Engineer: What surface does this minibinder cover on mouse Oncostatin-M?

Target: NRGCSNSSSQLLSQLQNQANLTGNTESLLEPYIRLQNLNTPDLRAACTQHSVAFPSEDTLRQLSKPHFLSTVYTTLDRVLYQLDALRQKFLKTPAFPKLDSARHNILGIRNNVFCMARLLNHSLEIPEPTQTDSGASRSTTTPDVFNTKIGSCGFLWGYHRFMGSVGRVFREWDDGSTRSRR

Starting binder: MKKTKRKMSKKERKNFKLIYKYLLYLAEKKGGSEDEYKALKRLEKYIKSGVYYDEALEIIKYFLQ

Here is the predicted structure of the unmutated complex.
């Protein structure tokens, strides 16, 4: 992405703050739950029980700094793709501006991760944009519509957990307890 | 004519129970009609039976359209 002008300490501080704010479930998950009427204890439990694979905090802690940055970068790319798909499912809903805000925040985090990697002389693998399959919706069964709502909820829950983990790993960089596997 | 009468899988039954709870919540929120509550009561009965009735899916389709 574009120019990197901040020092490593400034980038680290920004990343810590960005990840903390993004990890707050009020930034996206809770508004989504309210929008989709998933507020009851049973529906919330179903949301958190949905298995969506994100790197675990233990895995992230064991990565070298360059591999951690690469993992965060590529994971955020997958998140951006999923948020764009989610937006298309709920197209032109002005009442959900938190989705656009989340996307902008993630782009900012990804850029700061890129800049941090450059300062550490680590080349990130930056995927080339690919045309995503825009397969026609064939929601022929009503349970698929509901299951999609729960699946998206589970994705957002995993996303917030992931961002919380990222923030905690970056805070360990400050105190020198971060494991390095260079 | 053949009836499609089969046992619900454990996964299907769990899924339909969750959908039922969602639909009941929506009905309570919007103030559902007596006929709607009667339909939801029939849906709950079908799910508890563990038998897949075509009407269970039709009720779900009606509410989620």

Analyst: It covers a hydrophobic patch around target Leu43, Pro143 and Phe146, bordered by a mostly polar loop from Asn37 to Thr40 and by acidic Asp42. The binder's first helix lies across this surface, and its third helix meets target Thr142 and Pro143. All structures and outcomes here are computed predictions, untested by experiment.

Engineer: With the starting binder as the baseline, should I prioritize Tyr25→His + Ile60→Val + Lys61→Glu?

Analyst: There's no particular reason to; predicted binding is about unchanged. Binder His25, like tyrosine a ring with a polar group, still rests against target Asn37 and Thr40 and hydrogen-bonds to Asn39. On the third helix, Val60 and Glu61 only graze target Thr142, suggesting that this edge tolerates looser contact. The baseline stays.

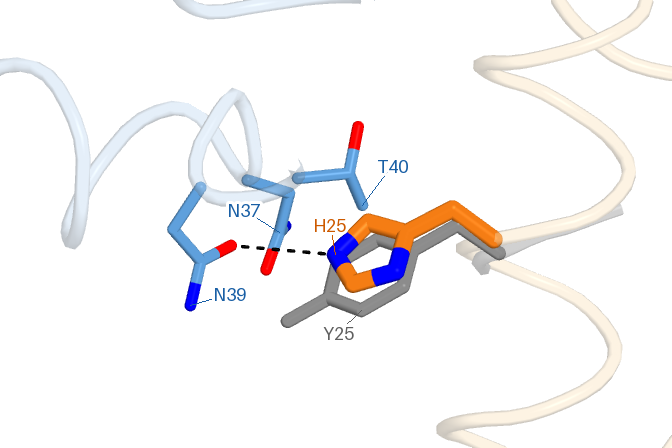
Binder Tyr25→His is shown with the old side chain gray, the new one orange, and target Asn37, Asn39 and Thr40 blue. Each close-up shows one of several predicted models, with close polar atoms joined by dashes; the discussion ignores those that don't recur across predictions.

Engineer: What would you expect Tyr25→His + Lys30→Arg to do to binding?

Analyst: Probably nothing, so the baseline stands. Binder His25 again reproduces tyrosine's contacts, while Arg30, further along the first helix, merely brushes target Asn37. Binder Leu57 and Leu64 lose their packing against target Pro143 and Thr142 respectively, with no evident net cost.

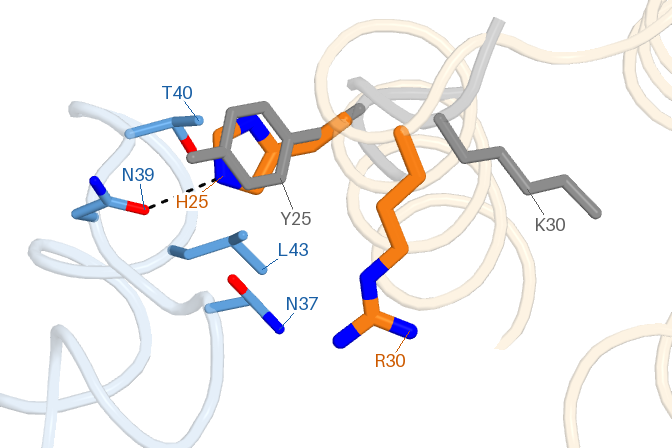
Binder Tyr25→His + Lys30→Arg is shown with target Asn37, Asn39, Thr40 and Leu43.

Engineer: How does Ser9→Thr + Lys14→Glu + Leu64→Phe bind compared with the baseline?

Analyst: It is predicted to bind about equally and isn't kept. Binder Phe64 extends leucine's contact with target Thr142 to Val145 and Phe146, but binder Lys61 stops packing against that threonine. Binder Glu14 loses a glancing contact with target Gln49, and binder loop position 9 has no steady contact either way.

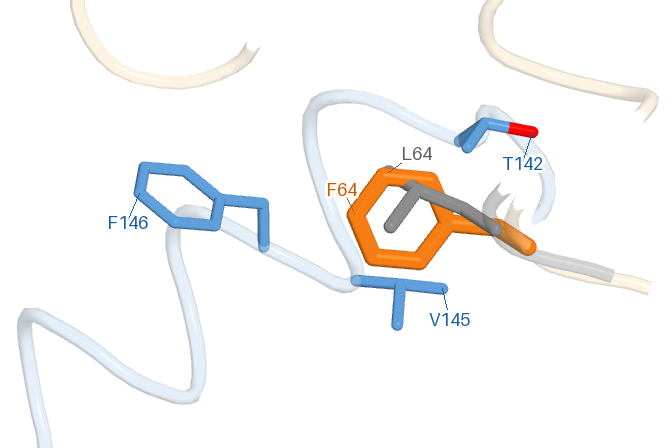
Binder Leu64→Phe is shown with target Thr142, Val145 and Phe146.

Engineer: Is binding impaired, preserved or enhanced by Asn15→Leu + Tyr25→His + Val51→Ile?

Analyst: Probably impaired, by the predictions, so the baseline stays. On the first helix, Leu15 rests against target Phe146 but cannot make asparagine's hydrogen bond to target Asn147. That loss is a plausible cause, since binder His25 keeps its contacts and Ile51 sits in a loop off the interface. Binder Tyr22 gains a hydrogen bond to the backbone of target Gln36, apparently without compensating.

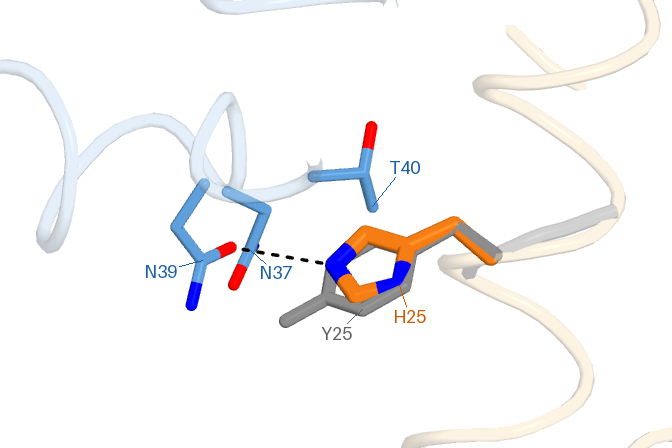
Binder Tyr25→His is shown with target Asn37, Asn39 and Thr40.

Engineer: Should I prioritize Leu18→Val + Ile19→Tyr + Tyr25→His?

Analyst: No, keep the baseline; predicted binding falls sharply. In the baseline, binder Leu18 contacts target Leu43, Ala46, Phe146 and Ile150, while binder Ile19 covers target Pro143 and Phe146. The variant cannot be placed reliably, so its contacts are unknown. Since His25 is tolerated elsewhere, I suspect the shorter valine underfills the hydrophobic patch, the larger tyrosine crowds it, or both.

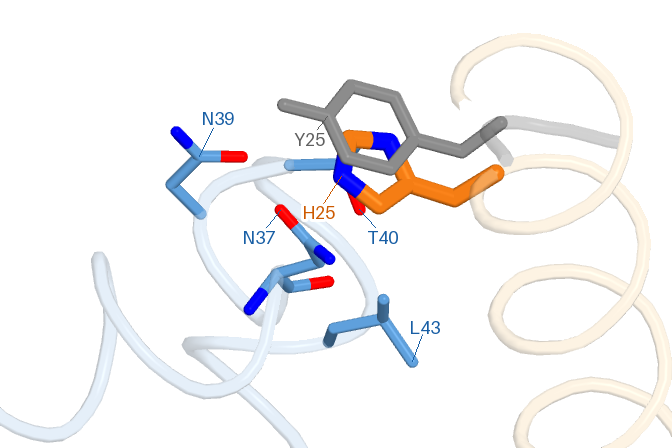
Binder Tyr25→His is shown with target Asn37, Asn39, Thr40 and Leu43.

Engineer: What would you expect Leu23→Ala + Gly31→Asn to do to binding?

Analyst: Strengthen it, according to the predictions, and this becomes the baseline. Neither binder position, 23 in the first helix or 31 in the following loop, steadily touches the target before or after. Binder Tyr22 gains the hydrogen bond to target Gln36's backbone, but that also appears in a probably weaker variant, so the contacts don't fully explain the gain.

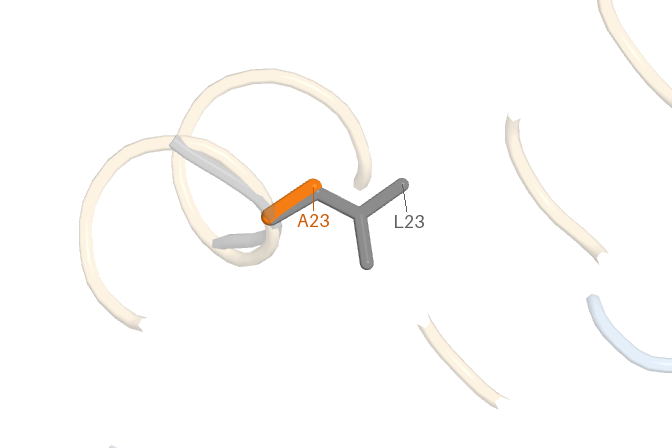
Binder Leu23→Ala is shown, with no target residue close enough to draw.

Engineer: How does Asn15→Gln + Lys21→Leu + Lys30→Asn compare with the baseline?

Analyst: It is predicted to bind more weakly and is dropped. Binder Gln15 keeps the hydrogen bond to target Asn147 and adds one to Pro143's backbone. Binder Leu21 still touches target Asp42 but loses lysine's salt bridge, and leaving that acid unpaired may be costly. Binder Asn30 makes no steady contact. Binder Tyr22 also trades its bond to target Gln36 for packing against Lys149, and binder Ile60 leaves target Thr142, so the cause isn't isolated.

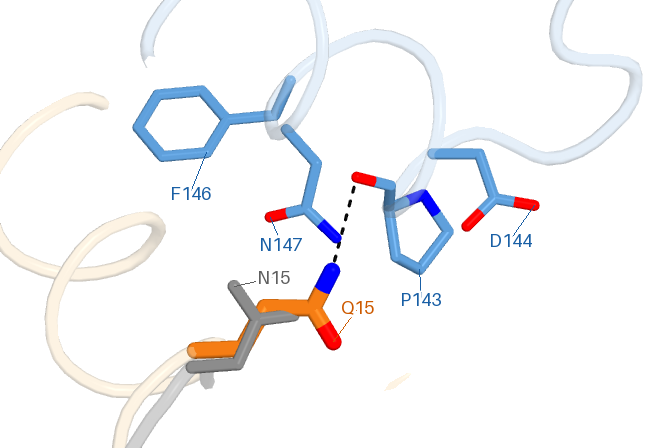
Binder Asn15→Gln is shown with target Pro143, Asp144, Phe146 and Asn147.

Engineer: Should I prioritize Tyr25→Asn + Lys30→Asn + Val51→Glu?

Analyst: No; predicted binding falls, and the baseline stays. Binder Asn25 touches target Thr40 and bonds to Asn37's backbone, but loses the ring's packing against Asn37 and Asn39 and its hydrogen bond to Asn39. Binder Tyr22 again loses its bond to target Gln36. With binder Asn30 and Glu51 off the interface, I infer that the target loop prefers a ring at position 25.

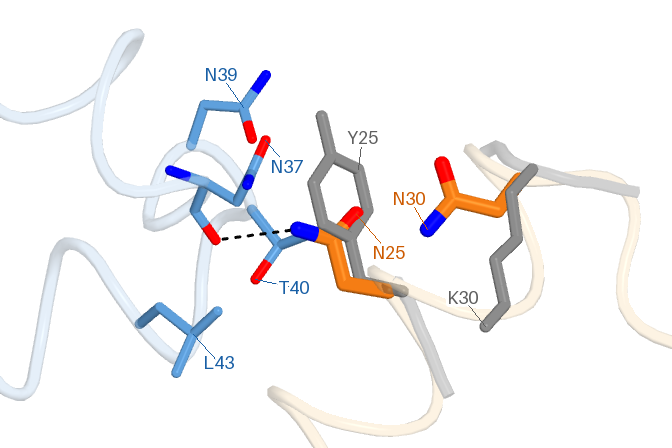
Binder Tyr25→Asn + Lys30→Asn is shown with target Asn37, Asn39, Thr40 and Leu43.

Engineer: What would you expect Tyr25→His + Glu28→Lys + Tyr52→Arg to do to binding?

Analyst: I'd expect stronger binding, and all three mutations join the baseline. Binder His25 retains the packing against target Asn37 and Thr40 and the bond to Asn39, while binder Phe16 newly meets target Pro143. Lys28 and Arg52 make the binder more positive without steadily contacting the target. Earlier trials with His25 show no gain, so these two may help indirectly, though neither is tested alone.

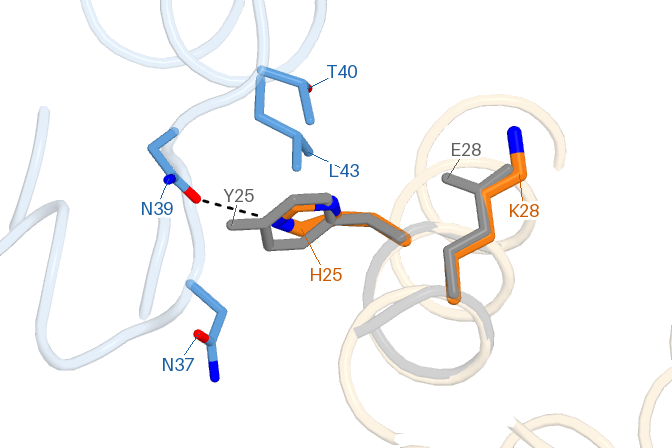
Binder Tyr25→His + Glu28→Lys is shown with target Asn37, Asn39, Thr40 and Leu43.

Engineer: How does Ser9→Thr + Lys11→Glu + Lys29→Ile compare with the baseline?

Analyst: It is predicted to bind slightly more tightly and becomes the baseline. Near the end of the first helix, Ile29 replaces lysine's hydrogen bond to target Asn37 with packing. A compact, branched side chain may settle there more readily than flexible lysine. Binder positions 9 and 11 make no steady contact before or after, but could still contribute.

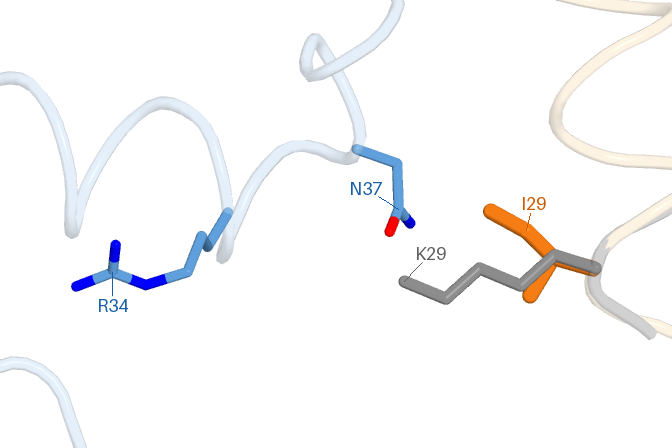
Binder Lys29→Ile is shown with target Arg34 and Asn37.

Engineer: Is binding impaired, preserved or enhanced by Asn15→Leu + His25→Asn + Lys61→Ser?

Analyst: Severely impaired in the predictions, so the baseline holds. Binder Leu15 lies against target Pro143, Phe146 and Asn147 without asparagine's hydrogen bond, and binder Asn25 keeps only the contact with target Thr40. Binder Ile19 also leaves target Pro143, and binder Tyr22 loses its backbone bond. Third-helix gains, including a hydrogen bond from Ser61 to target Thr142, don't compensate. Leu15 and Asn25 each appear in an earlier unfavorable trial, so their costs may add up.

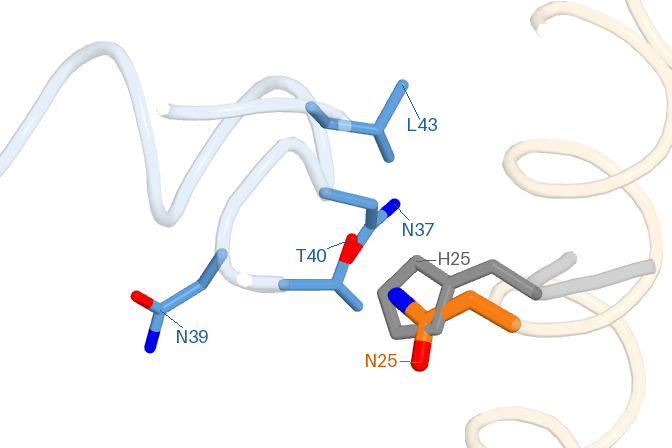
Binder His25→Asn is shown with target Asn37, Asn39, Thr40 and Leu43.

Engineer: Should I prioritize Ile29→Lys + Glu36→Asp + Tyr53→Asn?

Analyst: No, keep the baseline; predicted binding falls slightly. Binder Lys29 regains its hydrogen bond to target Asn37 while still packing there, and the third helix gains contact with target Thr142 and Phe146. Binder Asp36 and Asn53, in the second and third helices, stay off the interface. The dip fits a mild preference for Ile29, but the contacts don't explain it.

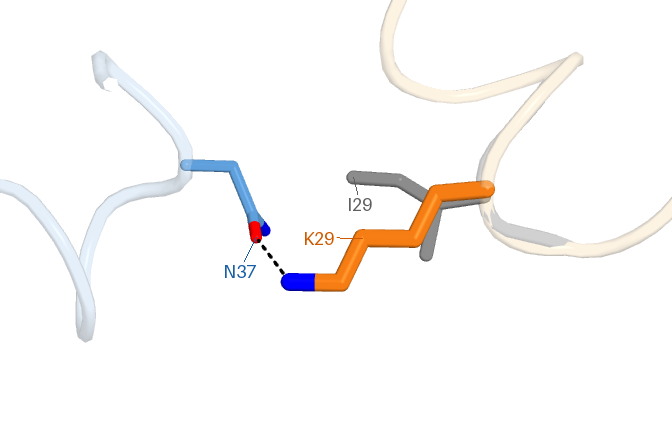
Binder Ile29→Lys is shown with target Asn37.

Engineer: What would you expect Lys21→Tyr + Tyr22→Met to do to binding?

Analyst: I'd expect it to weaken binding greatly, so the baseline stays. No reliable bound arrangement emerges. In the baseline, binder Lys21 pairs with target Asp42, and binder Tyr22 nestles among target Asn37, Leu38, Leu43 and Phe146 while bonding to Gln36's backbone. Tyr21 lacks the charge, and Met22 lacks both ring and hydroxyl; either loss could be responsible.

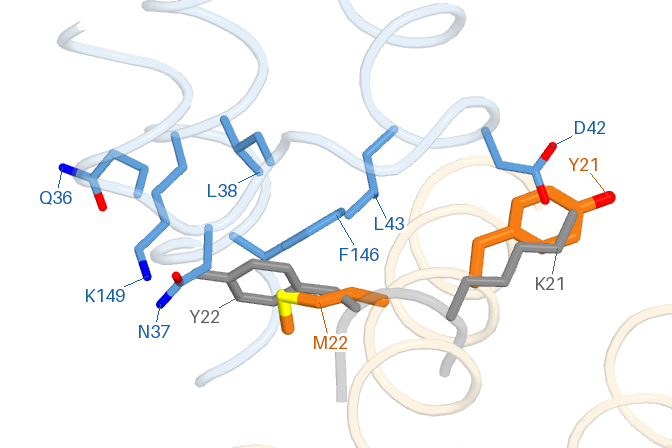
Binder Lys21→Tyr + Tyr22→Met is shown with target Gln36, Asn37, Leu38, Asp42, Leu43, Phe146 and Lys149.

Engineer: How does Leu26→Ser + Ile29→Asn compare with the baseline?

Analyst: It is predicted to bind far more weakly and is dropped. Binder Leu26 and Ile29 both lie against target Asn37 in the baseline, whereas the variant's placement is too uncertain to read. Polar lysine is tolerated at 29, so I suspect the loss of Leu26, or of both hydrophobic side chains together. Even a polar target residue can offer a useful packing surface.

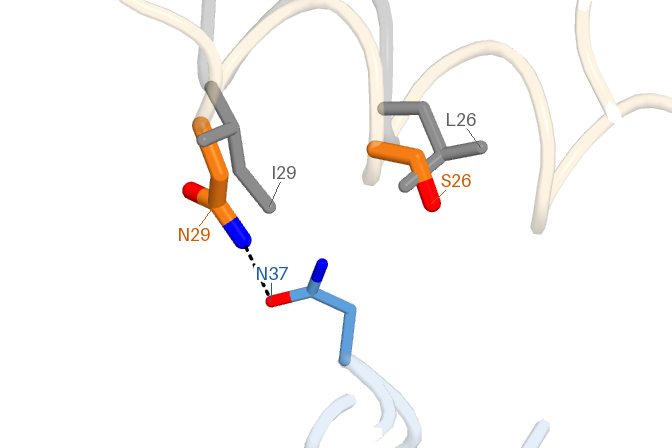
Binder Leu26→Ser + Ile29→Asn is shown with target Asn37.

Engineer: Which design is best overall?

Analyst: The current baseline, predicted to bind far better than the start, with a confidently modelled interface. It carries Ser9→Thr + Lys11→Glu + Leu23→Ala + Tyr25→His + Glu28→Lys + Lys29→Ile + Gly31→Asn + Tyr52→Arg.

Final binder: MKKTKRKMTKEERKNFKLIYKYALHLAKIKNGSEDEYKALKRLEKYIKSGVRYDEALEIIKYFLQ

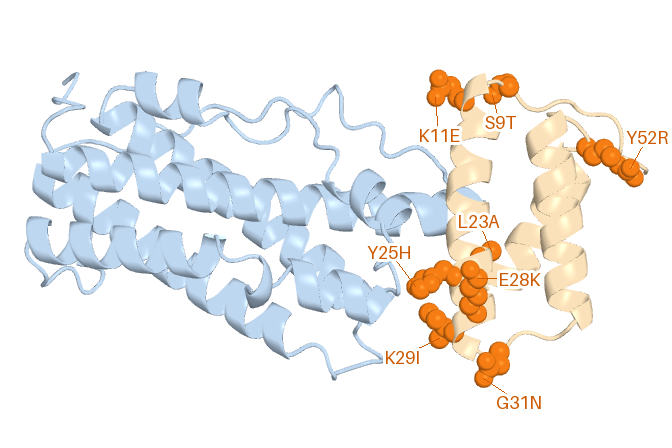
The whole final complex is shown with the target pale blue, the binder pale orange, and side chains that differ from the start as orange spheres.

Engineer: What does this target want from a binder?

Analyst: The predictions favor a first helix with a hydrophobic center: aliphatic Leu18 and Ile19 over target Leu43, Ala46, Pro143 and Phe146, and binder Tyr22 reaching from that patch to target Gln36's backbone. Around it, they favor a hydrogen-bonding side chain at binder 15 for target Asn147, a positive charge at 21 for target Asp42, and histidine or tyrosine at 25 for target Asn39 and its loop. Against target Asn37, they favor binder Leu26 and, mildly, Ile29.

Third-helix contacts near target Thr142 appear more forgiving. Positions off the interface deserve exploring, since every improvement includes some. Although the mutations come in groups, the predictions argue against resizing binder 18 and 19 together, replacing Lys21 and Tyr22, putting leucine at 15 or asparagine at 25, and making both 26 and 29 small and polar.